Scientist: This site mixes exposed aromatic and aliphatic side chains with long, positively charged ones. How can a small helical binder cover the greasy patch and also accommodate the charges?

Colleague: That is the problem posed by our target, a DUF7718 domain-containing protein from unclassified Spirochaetota. The structures and outcomes we discuss are all computed predictions, untested by experiment.

Scientist: Here is the target, possibly one domain of the protein: MSKRKGLIVPERDFIIFINEMTRLFVYFNYNKTELLNFVVKLEIYFMNKWTEIERYDCYHSVVHKDILNKKGEKIRTVSYPLVDQKSGVNFAINDFRENHEIYIWRFLNEKQ

And here is the starting 70-residue minibinder: MSELERILEEAFEKPPGSSEEFIDRAVEILKDYGFDPERARAALEEAKEYTPDGKINEDVFILVLVLISN

The predicted pose of the binder on its target:
């Protein structure tokens, strides 16, 4: 069974606030109880809008994190081939909850 | 109606008075459907941290179900 073949699967999203200026956007879709895909975005309130600074997803069957600059461009990708897809959403949430200050500092201090 | 949809209906049938009351009720429901109650409780307690008011909504609850299934 594949979502790429026109299968309609349920999807959900929600927000986890770390603080007033920092939140996670969590998206996933699933079939019955099987997780198919997820996206977890680290967002900060920057220049009057919620701005994505890093994002996890599992496209191409590998959990990876994209790191974005102030223009919204991907400047680096980190792959996690040993993180199983089903546990990847928790891995992503925990990474961002534990390390958001480091990632925010990187974003704010990066040249572009 | 699927098993997941039945669980959702049961868990959200009544507004909880507190998140603790919701979790106690949800664990009992999940136990009746064959989930490990200790694992279910641990996942639901962690999920409280994912909501703005500490209250687990349907979207967060579904993620918990997916994560603790099998």

Is binding impaired by aspartate in place of the binder's Tyr50, in helix 3?

Colleague: Yes, it is predicted to be impaired. Tyr50 rests against the target's Ile16 and Ile93, and with aspartate the binder has no reliable placement. A short, charged side chain is probably a poor cover for those isoleucines. The starting sequence remains our working design.

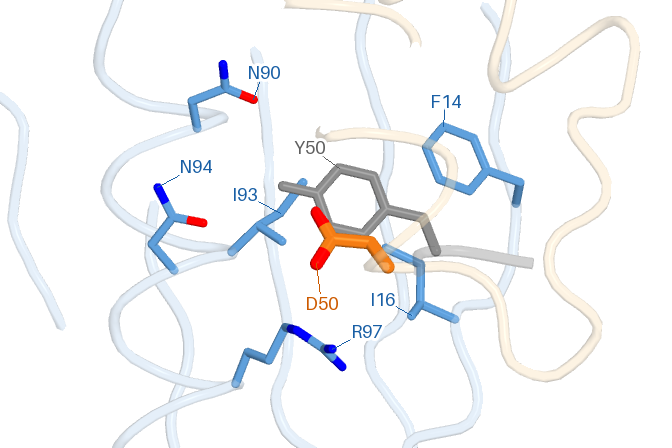
Aspartate in place of Tyr50 near the target's Ile16 and Ile93, with the old side chain gray, the new one orange and target residues blue. These views use one predicted model apiece and draw its polar contacts as dashes; a bond that most other predictions lack is treated as absent in the text.

Scientist: Is arginine in place of Tyr50, with glutamate in place of Asp59 in helix 4, likely to make the binder stickier?

Colleague: No, likely far less sticky, with no dependable bound arrangement. Asp59 ordinarily touches the target's Phe14 and forms a salt bridge with its Arg12. Another charge facing the isoleucines could be the trouble, but this step cannot separate the mutations. We keep neither.

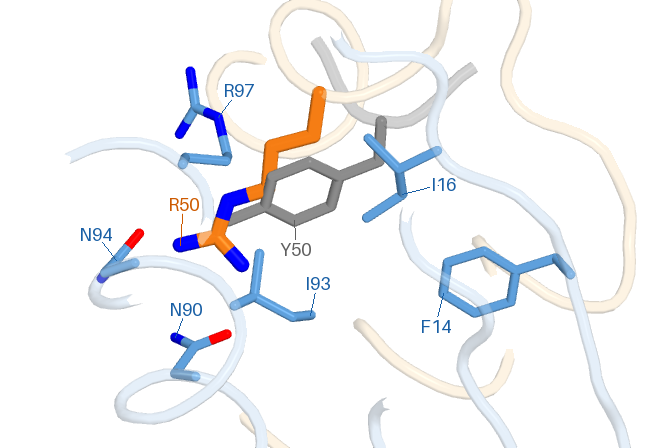
Arginine in place of Tyr50, laid onto the earlier pose, near the target's Ile16, Ile93 and Arg97.

Scientist: Isoleucine in place of Val66, in helix 4, would impair recognition of the target. True?

Colleague: Not true; predicted recognition improves. Valine touches the target's Tyr30, Thr33 and Leu35, with a backbone hydrogen bond to Lys86. Isoleucine retains these and also reaches Phe28, so its extra carbon seems to fill hydrophobic space. It joins the working design.

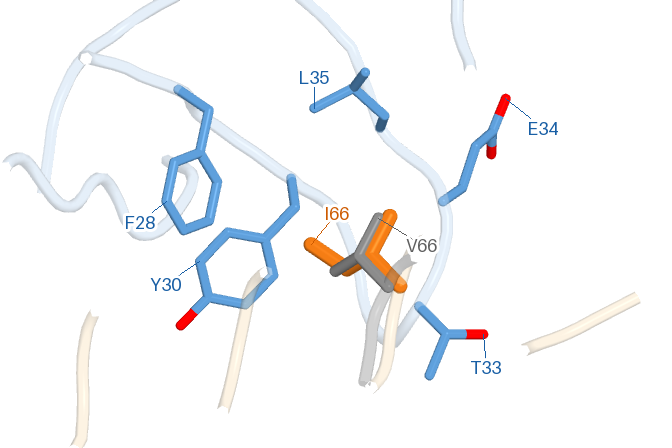
Isoleucine in place of Val66, with the target's Phe28, Tyr30, Thr33 and Leu35.

Scientist: Should serine in place of Glu58 and alanine in place of Leu67, both in helix 4, go into affinity maturation?

Colleague: No; together they are predicted to undermine binding severely. In the working design, Glu58 pairs with the target's Arg12 and Leu67 leans on its Lys86. With both shortened, the binder's position becomes uncertain. Lost charge pairing, lost packing or both could be responsible.

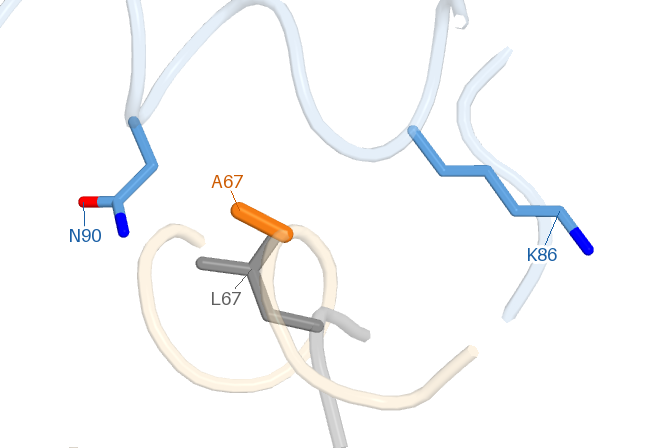
Alanine in place of Leu67, near the target's Lys86 and Asn90.

Scientist: Does alanine in place of Lys48, in helix 3, make this a weaker binder?

Colleague: Not weaker; stronger in the prediction, so we carry it forward. Neither side chain makes lasting contact with the target. Nearby, the binder's Glu49 loses its salt bridge to the target's Arg97, while Tyr50 settles against that arginine. Alanine may favor the helix, but the contacts do not clearly explain the gain.

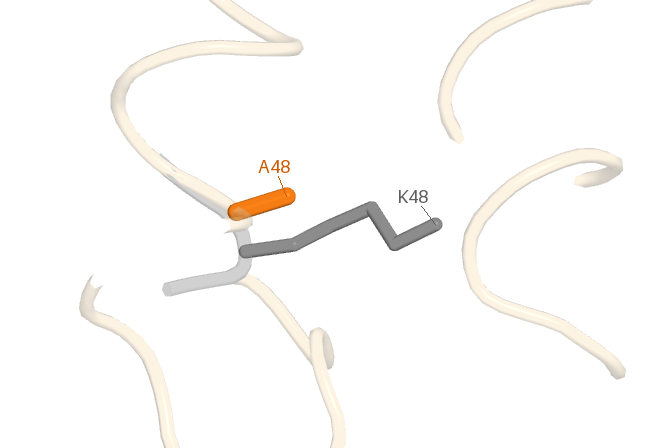
Alanine in place of Lys48, with no target residue close enough to be drawn.

Scientist: Is binding impaired by glutamine in place of the neighboring Glu49?

Colleague: No, predicted binding is preserved. Glutamate now only grazes the target's Arg97. Glutamine hydrogen-bonds to it, but the binder's Tyr50 loses its contact there, and the effects may cancel. Glu49 stays.

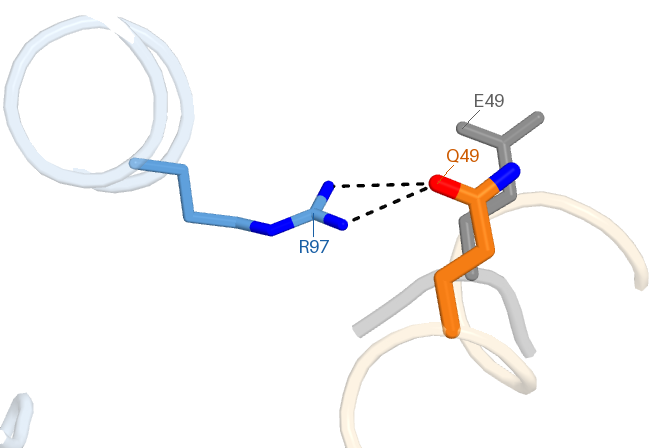
Glutamine in place of Glu49, beside the target's Arg97.

Scientist: Is glutamate in place of Leu8, in helix 1, likely to make the binder stickier?

Colleague: Yes, likely stickier. Leucine has no consistent partner on the target, whereas glutamate forms a salt bridge with Arg12, a plausible source of the gain. The binder's Leu4 also picks up the target's Thr33 as Ile66 lets go of it, its Glu5 hydrogen-bonds to the target's Tyr30, and its Asp59 meets the target's Asp13. Glu8 enters the working design.

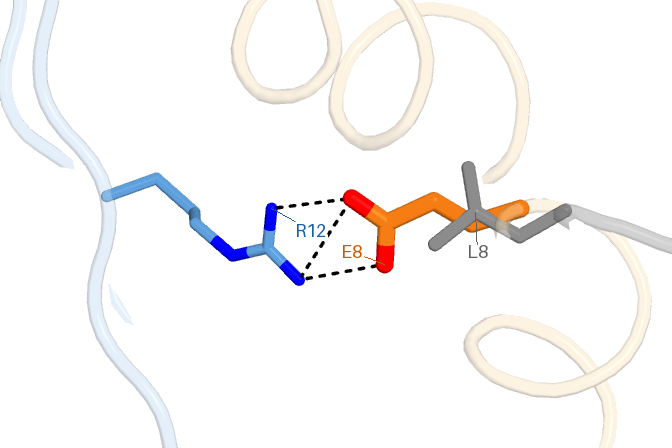
Glutamate in place of Leu8, beside the target's Arg12.

Scientist: Aspartate in place of Leu4, also in helix 1, would impair recognition. True?

Colleague: True; predicted recognition suffers greatly. Leu4 lies against Lys32 and Thr33 in a target loop, and the aspartate variant finds no convincing docking position. An acid near lysine sounds attractive, but leucine probably uses the nonpolar parts of those side chains. We retain it.

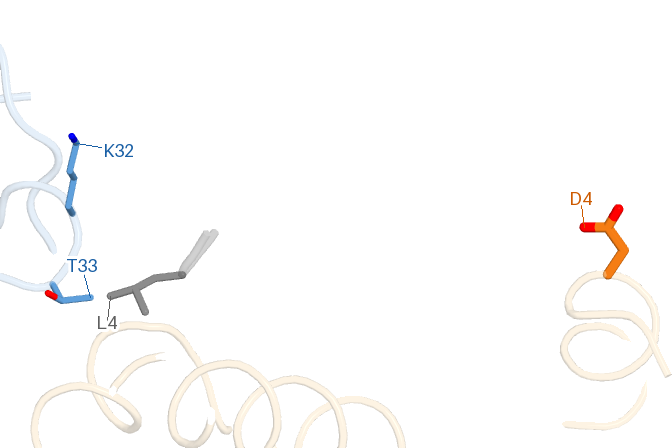
Aspartate in place of Leu4, laid onto the earlier pose, near the target's Lys32 and Thr33.

Scientist: Should lysine in place of Leu4 go into affinity maturation, then?

Colleague: No; it too is predicted to undermine binding badly. Lysine scarcely brushes the target's Lys32 and Thr33. The binder's Glu49 and Tyr50 gain polar links to the target's Arg97 and Asn90, but its Glu5 and Leu67 lose the target's Tyr30 and Val89. Since either charge does harm, I infer that position 4 needs hydrophobic packing.

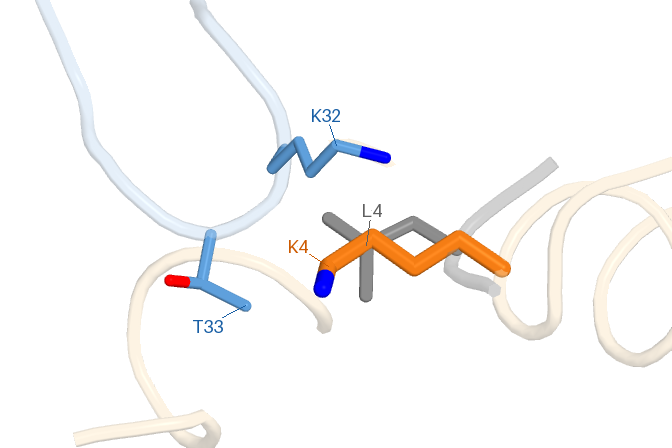
Lysine in place of Leu4, near the target's Lys32 and Thr33.

Scientist: Would serine in place of Asp59 give a weaker binder?

Colleague: Not weaker, just about equivalent in the prediction. Aspartate touches the target's Arg12, Asp13 and Phe14, with a salt bridge to the arginine. Serine gives up Arg12, stays against Phe14 and hydrogen-bonds to the backbone of Asp13, which may compensate. With no clear gain, Asp59 remains.

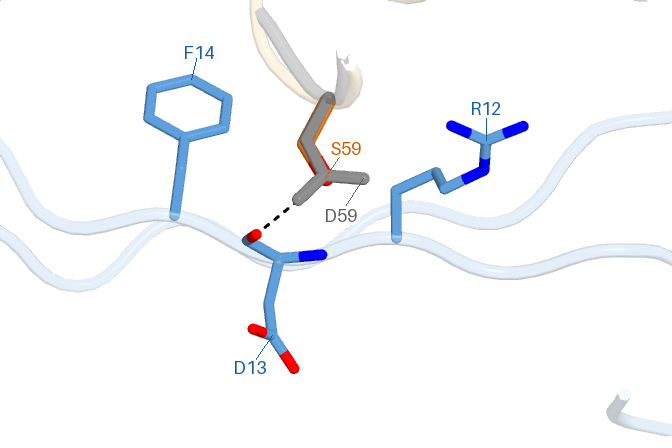
Serine in place of Asp59, with the target's Arg12, Asp13 and Phe14.

Scientist: Is binding impaired by tyrosine in place of Ser69, in the binder's tail?

Colleague: No, it is expected to be preserved. Both residues touch the target's Thr33 and make a backbone hydrogen bond to its Lys86, which needs no particular side chain. The ring finds no new partner, and the binder's Leu67 slips off the target's Val89. We keep serine.

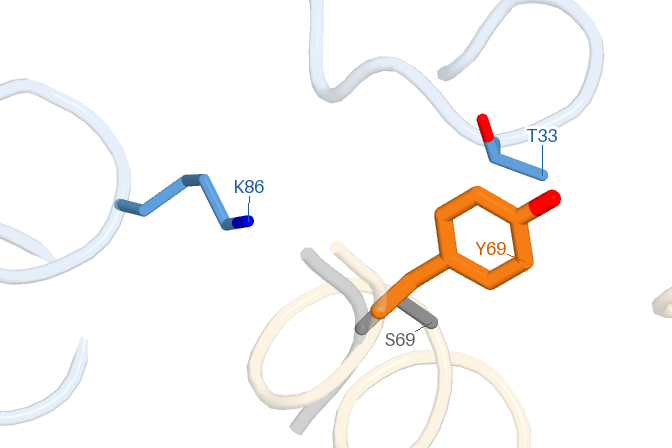
Tyrosine in place of Ser69, near the target's Thr33 and Lys86.

Scientist: Is glutamate in place of Asp59, this time alone, likely to make the binder stickier?

Colleague: No, likely unchanged, so we leave it out. Glutamate still touches the target's Arg12, Asp13 and Phe14, but the salt bridge goes, as does the binder's Leu67 contact with the target's Val89. That bridge again looks dispensable. This also casts suspicion on Arg50 in the earlier pair, although the working design has since changed.

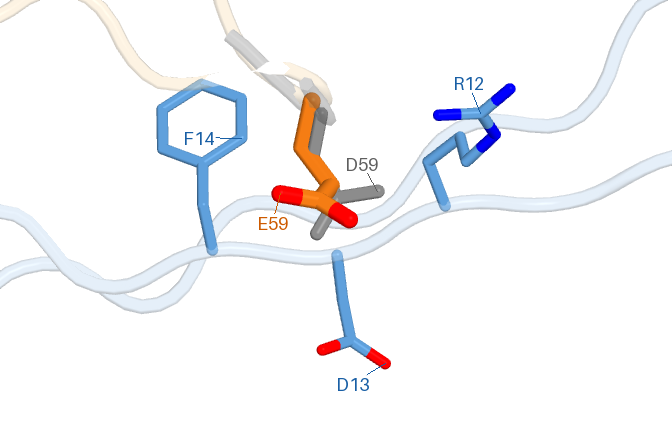
Glutamate in place of Asp59, with the target's Arg12, Asp13 and Phe14.

Scientist: Aspartate in place of Glu8 would impair recognition. True?

Colleague: True, predicted recognition is impaired. The salt bridge to the target's Arg12 disappears, along with the hydrogen bond from the binder's Glu5 to the target's Tyr30. Aspartate has the same charge but is one carbon shorter, so reach probably matters. Glu8 stays.

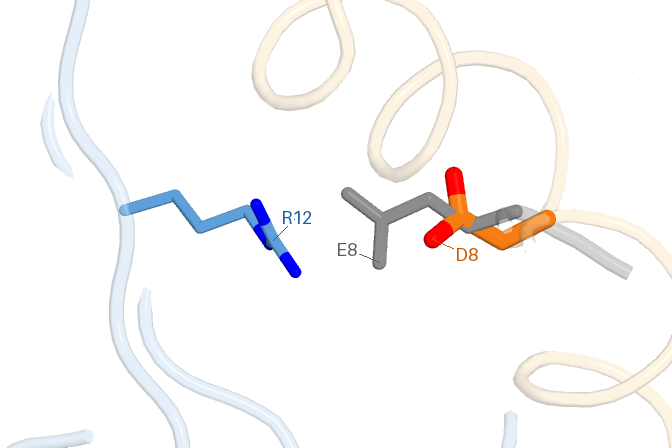
Aspartate in place of Glu8, near the target's Arg12.

Scientist: Should leucine in place of Glu58 go into affinity maturation?

Colleague: No; it is predicted to undermine binding. Glu58 by now hardly meets the target's Arg12. Leucine presses against it, and the binder's Ile66 regains the target's Thr33. However, helix 1 loses the Glu8 salt bridge, the Glu5 hydrogen bond and the Leu4 contact with Thr33. Leucine may draw the arginine away from a more useful partner.

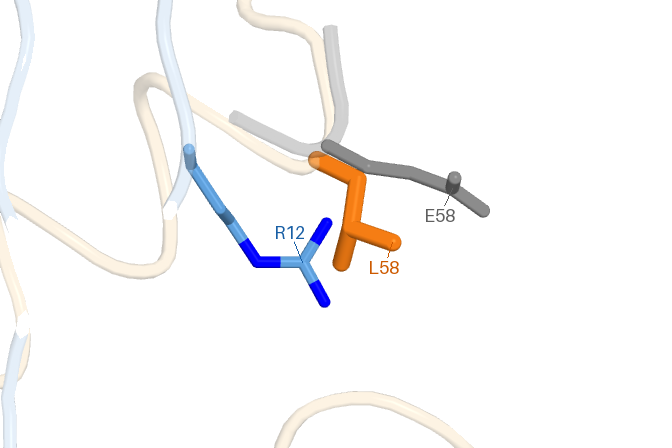
Leucine in place of Glu58, beside the target's Arg12.

Scientist: Does lysine in place of Glu49, together with tyrosine in place of Asp59, make a weaker binder?

Colleague: Yes, much weaker in the prediction, and we adopt neither. Lys49, like glutamate, only skims the target's Arg97. Tyr59 lies against the target's Arg12 and Phe14 but loses Asp13 and the salt bridge, and the binder's Glu5 hydrogen bond also goes. Removing two acids and adding a base near target arginines may be costly, as may the ring's bulk, but we cannot apportion the loss.

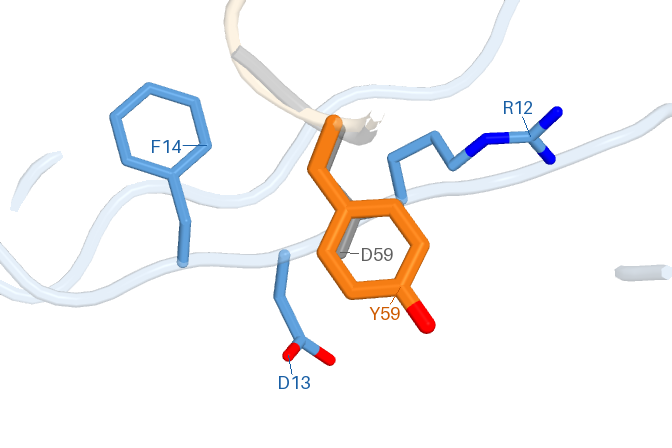
Tyrosine in place of Asp59, with the target's Arg12, Asp13 and Phe14.

Scientist: Is binding impaired by histidine in place of Leu4 plus tyrosine in place of Ile62, in helix 4?

Colleague: Yes, predicted binding is heavily impaired, with no trustworthy placement. Leu4 normally covers the target's Lys32 and Thr33, and Ile62 nestles among its Arg12, Phe28 and Tyr30. Histidine may be too polar, or tyrosine too large. Either could suffice, and both are left out.

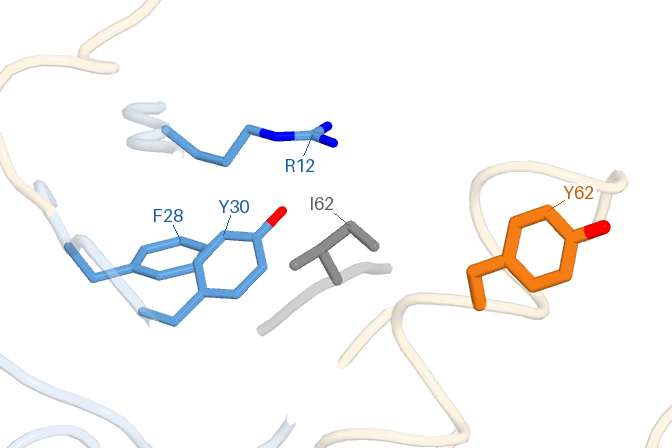
Tyrosine in place of Ile62, laid onto the earlier pose, among the target's Arg12, Phe28 and Tyr30.

Scientist: Is arginine in place of Asp59 likely to make the binder stickier?

Colleague: No, likely far less sticky. Where aspartate pairs with the target's Arg12, arginine leaves the complex without a well-defined arrangement. Serine and glutamate manage without that bridge, so repulsion or crowding is the likelier cause. Asp59 stays.

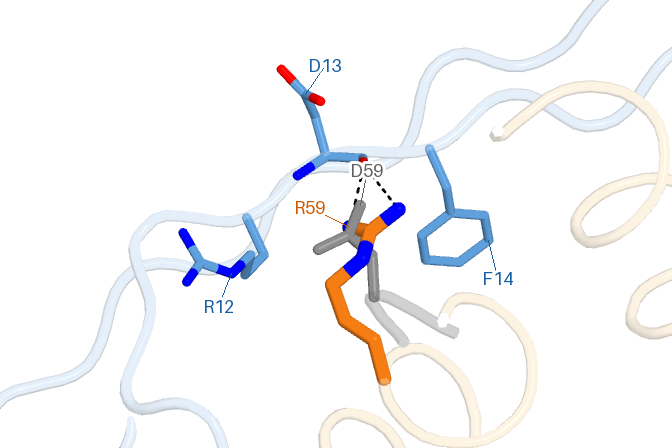
Arginine in place of Asp59, near the target's Arg12, Asp13 and Phe14.

Scientist: Serine in place of Glu58, with phenylalanine in place of Leu63 in helix 4, would impair recognition. True?

Colleague: Not true; predicted recognition improves, and we keep both. Ser58, like glutamate, has little contact with the target's Arg12. Phe63 retains leucine's contacts with the target's Phe14, Phe28 and Val89 and extends to Ile93. The binder's Tyr50 gains a backbone-to-backbone hydrogen bond with the target's Phe17, which the binder's Pro52 now touches. Meanwhile, the binder's Glu5, Tyr50 and Asp59 lose the target's Tyr30, Arg97 and Asp13, respectively. Fuller hydrophobic packing is a plausible explanation, though neither mutation is isolated.

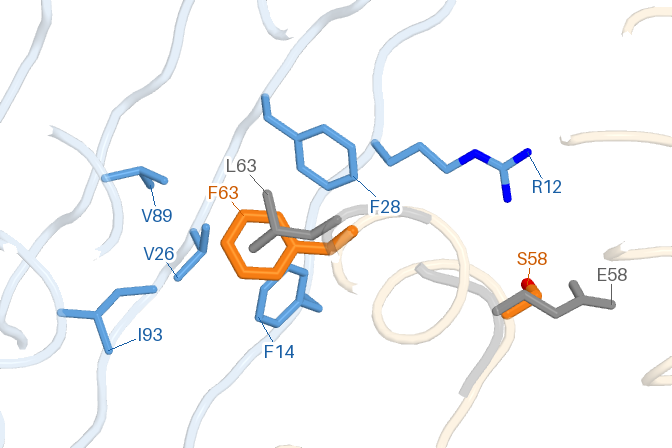
Phenylalanine in place of Leu63 and serine in place of Glu58, with the target's Arg12, Phe14, Phe28, Val89 and Ile93.

Scientist: Which design comes out best overall?

Colleague: That one, carrying Glu8, Ala48, Ser58, Phe63 and Ile66. It is predicted to bind far better than the start, with a confidently modelled interface. Its sequence is: MSELERIEEEAFEKPPGSSEEFIDRAVEILKDYGFDPERARAALEEAAEYTPDGKINSDVFIFVLILISN

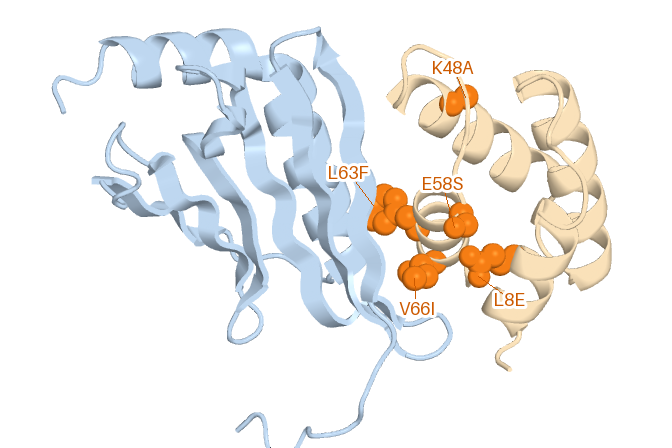
The whole final complex, with the target pale blue, the binder pale orange and side chains that differ from the start as orange spheres.

Scientist: So what does this target want from a binder?

Colleague: The predictions favor a hydrophobic face on the binder's helix 4, with Val60, Ile62, Phe63 and Ile66 covering the target patch around Phe14, Phe28, Tyr30, Leu35, Val89 and Ile93. They favor leucine at binder position 4, against the target's Tyr30 and Thr33, and tyrosine at 50, against its Phe14 and Ile16. Around the edge, binder position 8 needs glutamate's reach to the target's Arg12. The binder's Asp59 shares that arginine, though serine or glutamate also serves. Its Glu46 pairs with the target's Arg97, and backbone hydrogen bonds hold the target's Phe17 and Lys86.

On the binder, the predictions argue against charges at 4 or 50, a shorter acid at 8, leucine at 58 and arginine at 59. Alanine at 67 and tyrosine at 59 or 62 deserve caution, though each appears only alongside another mutation.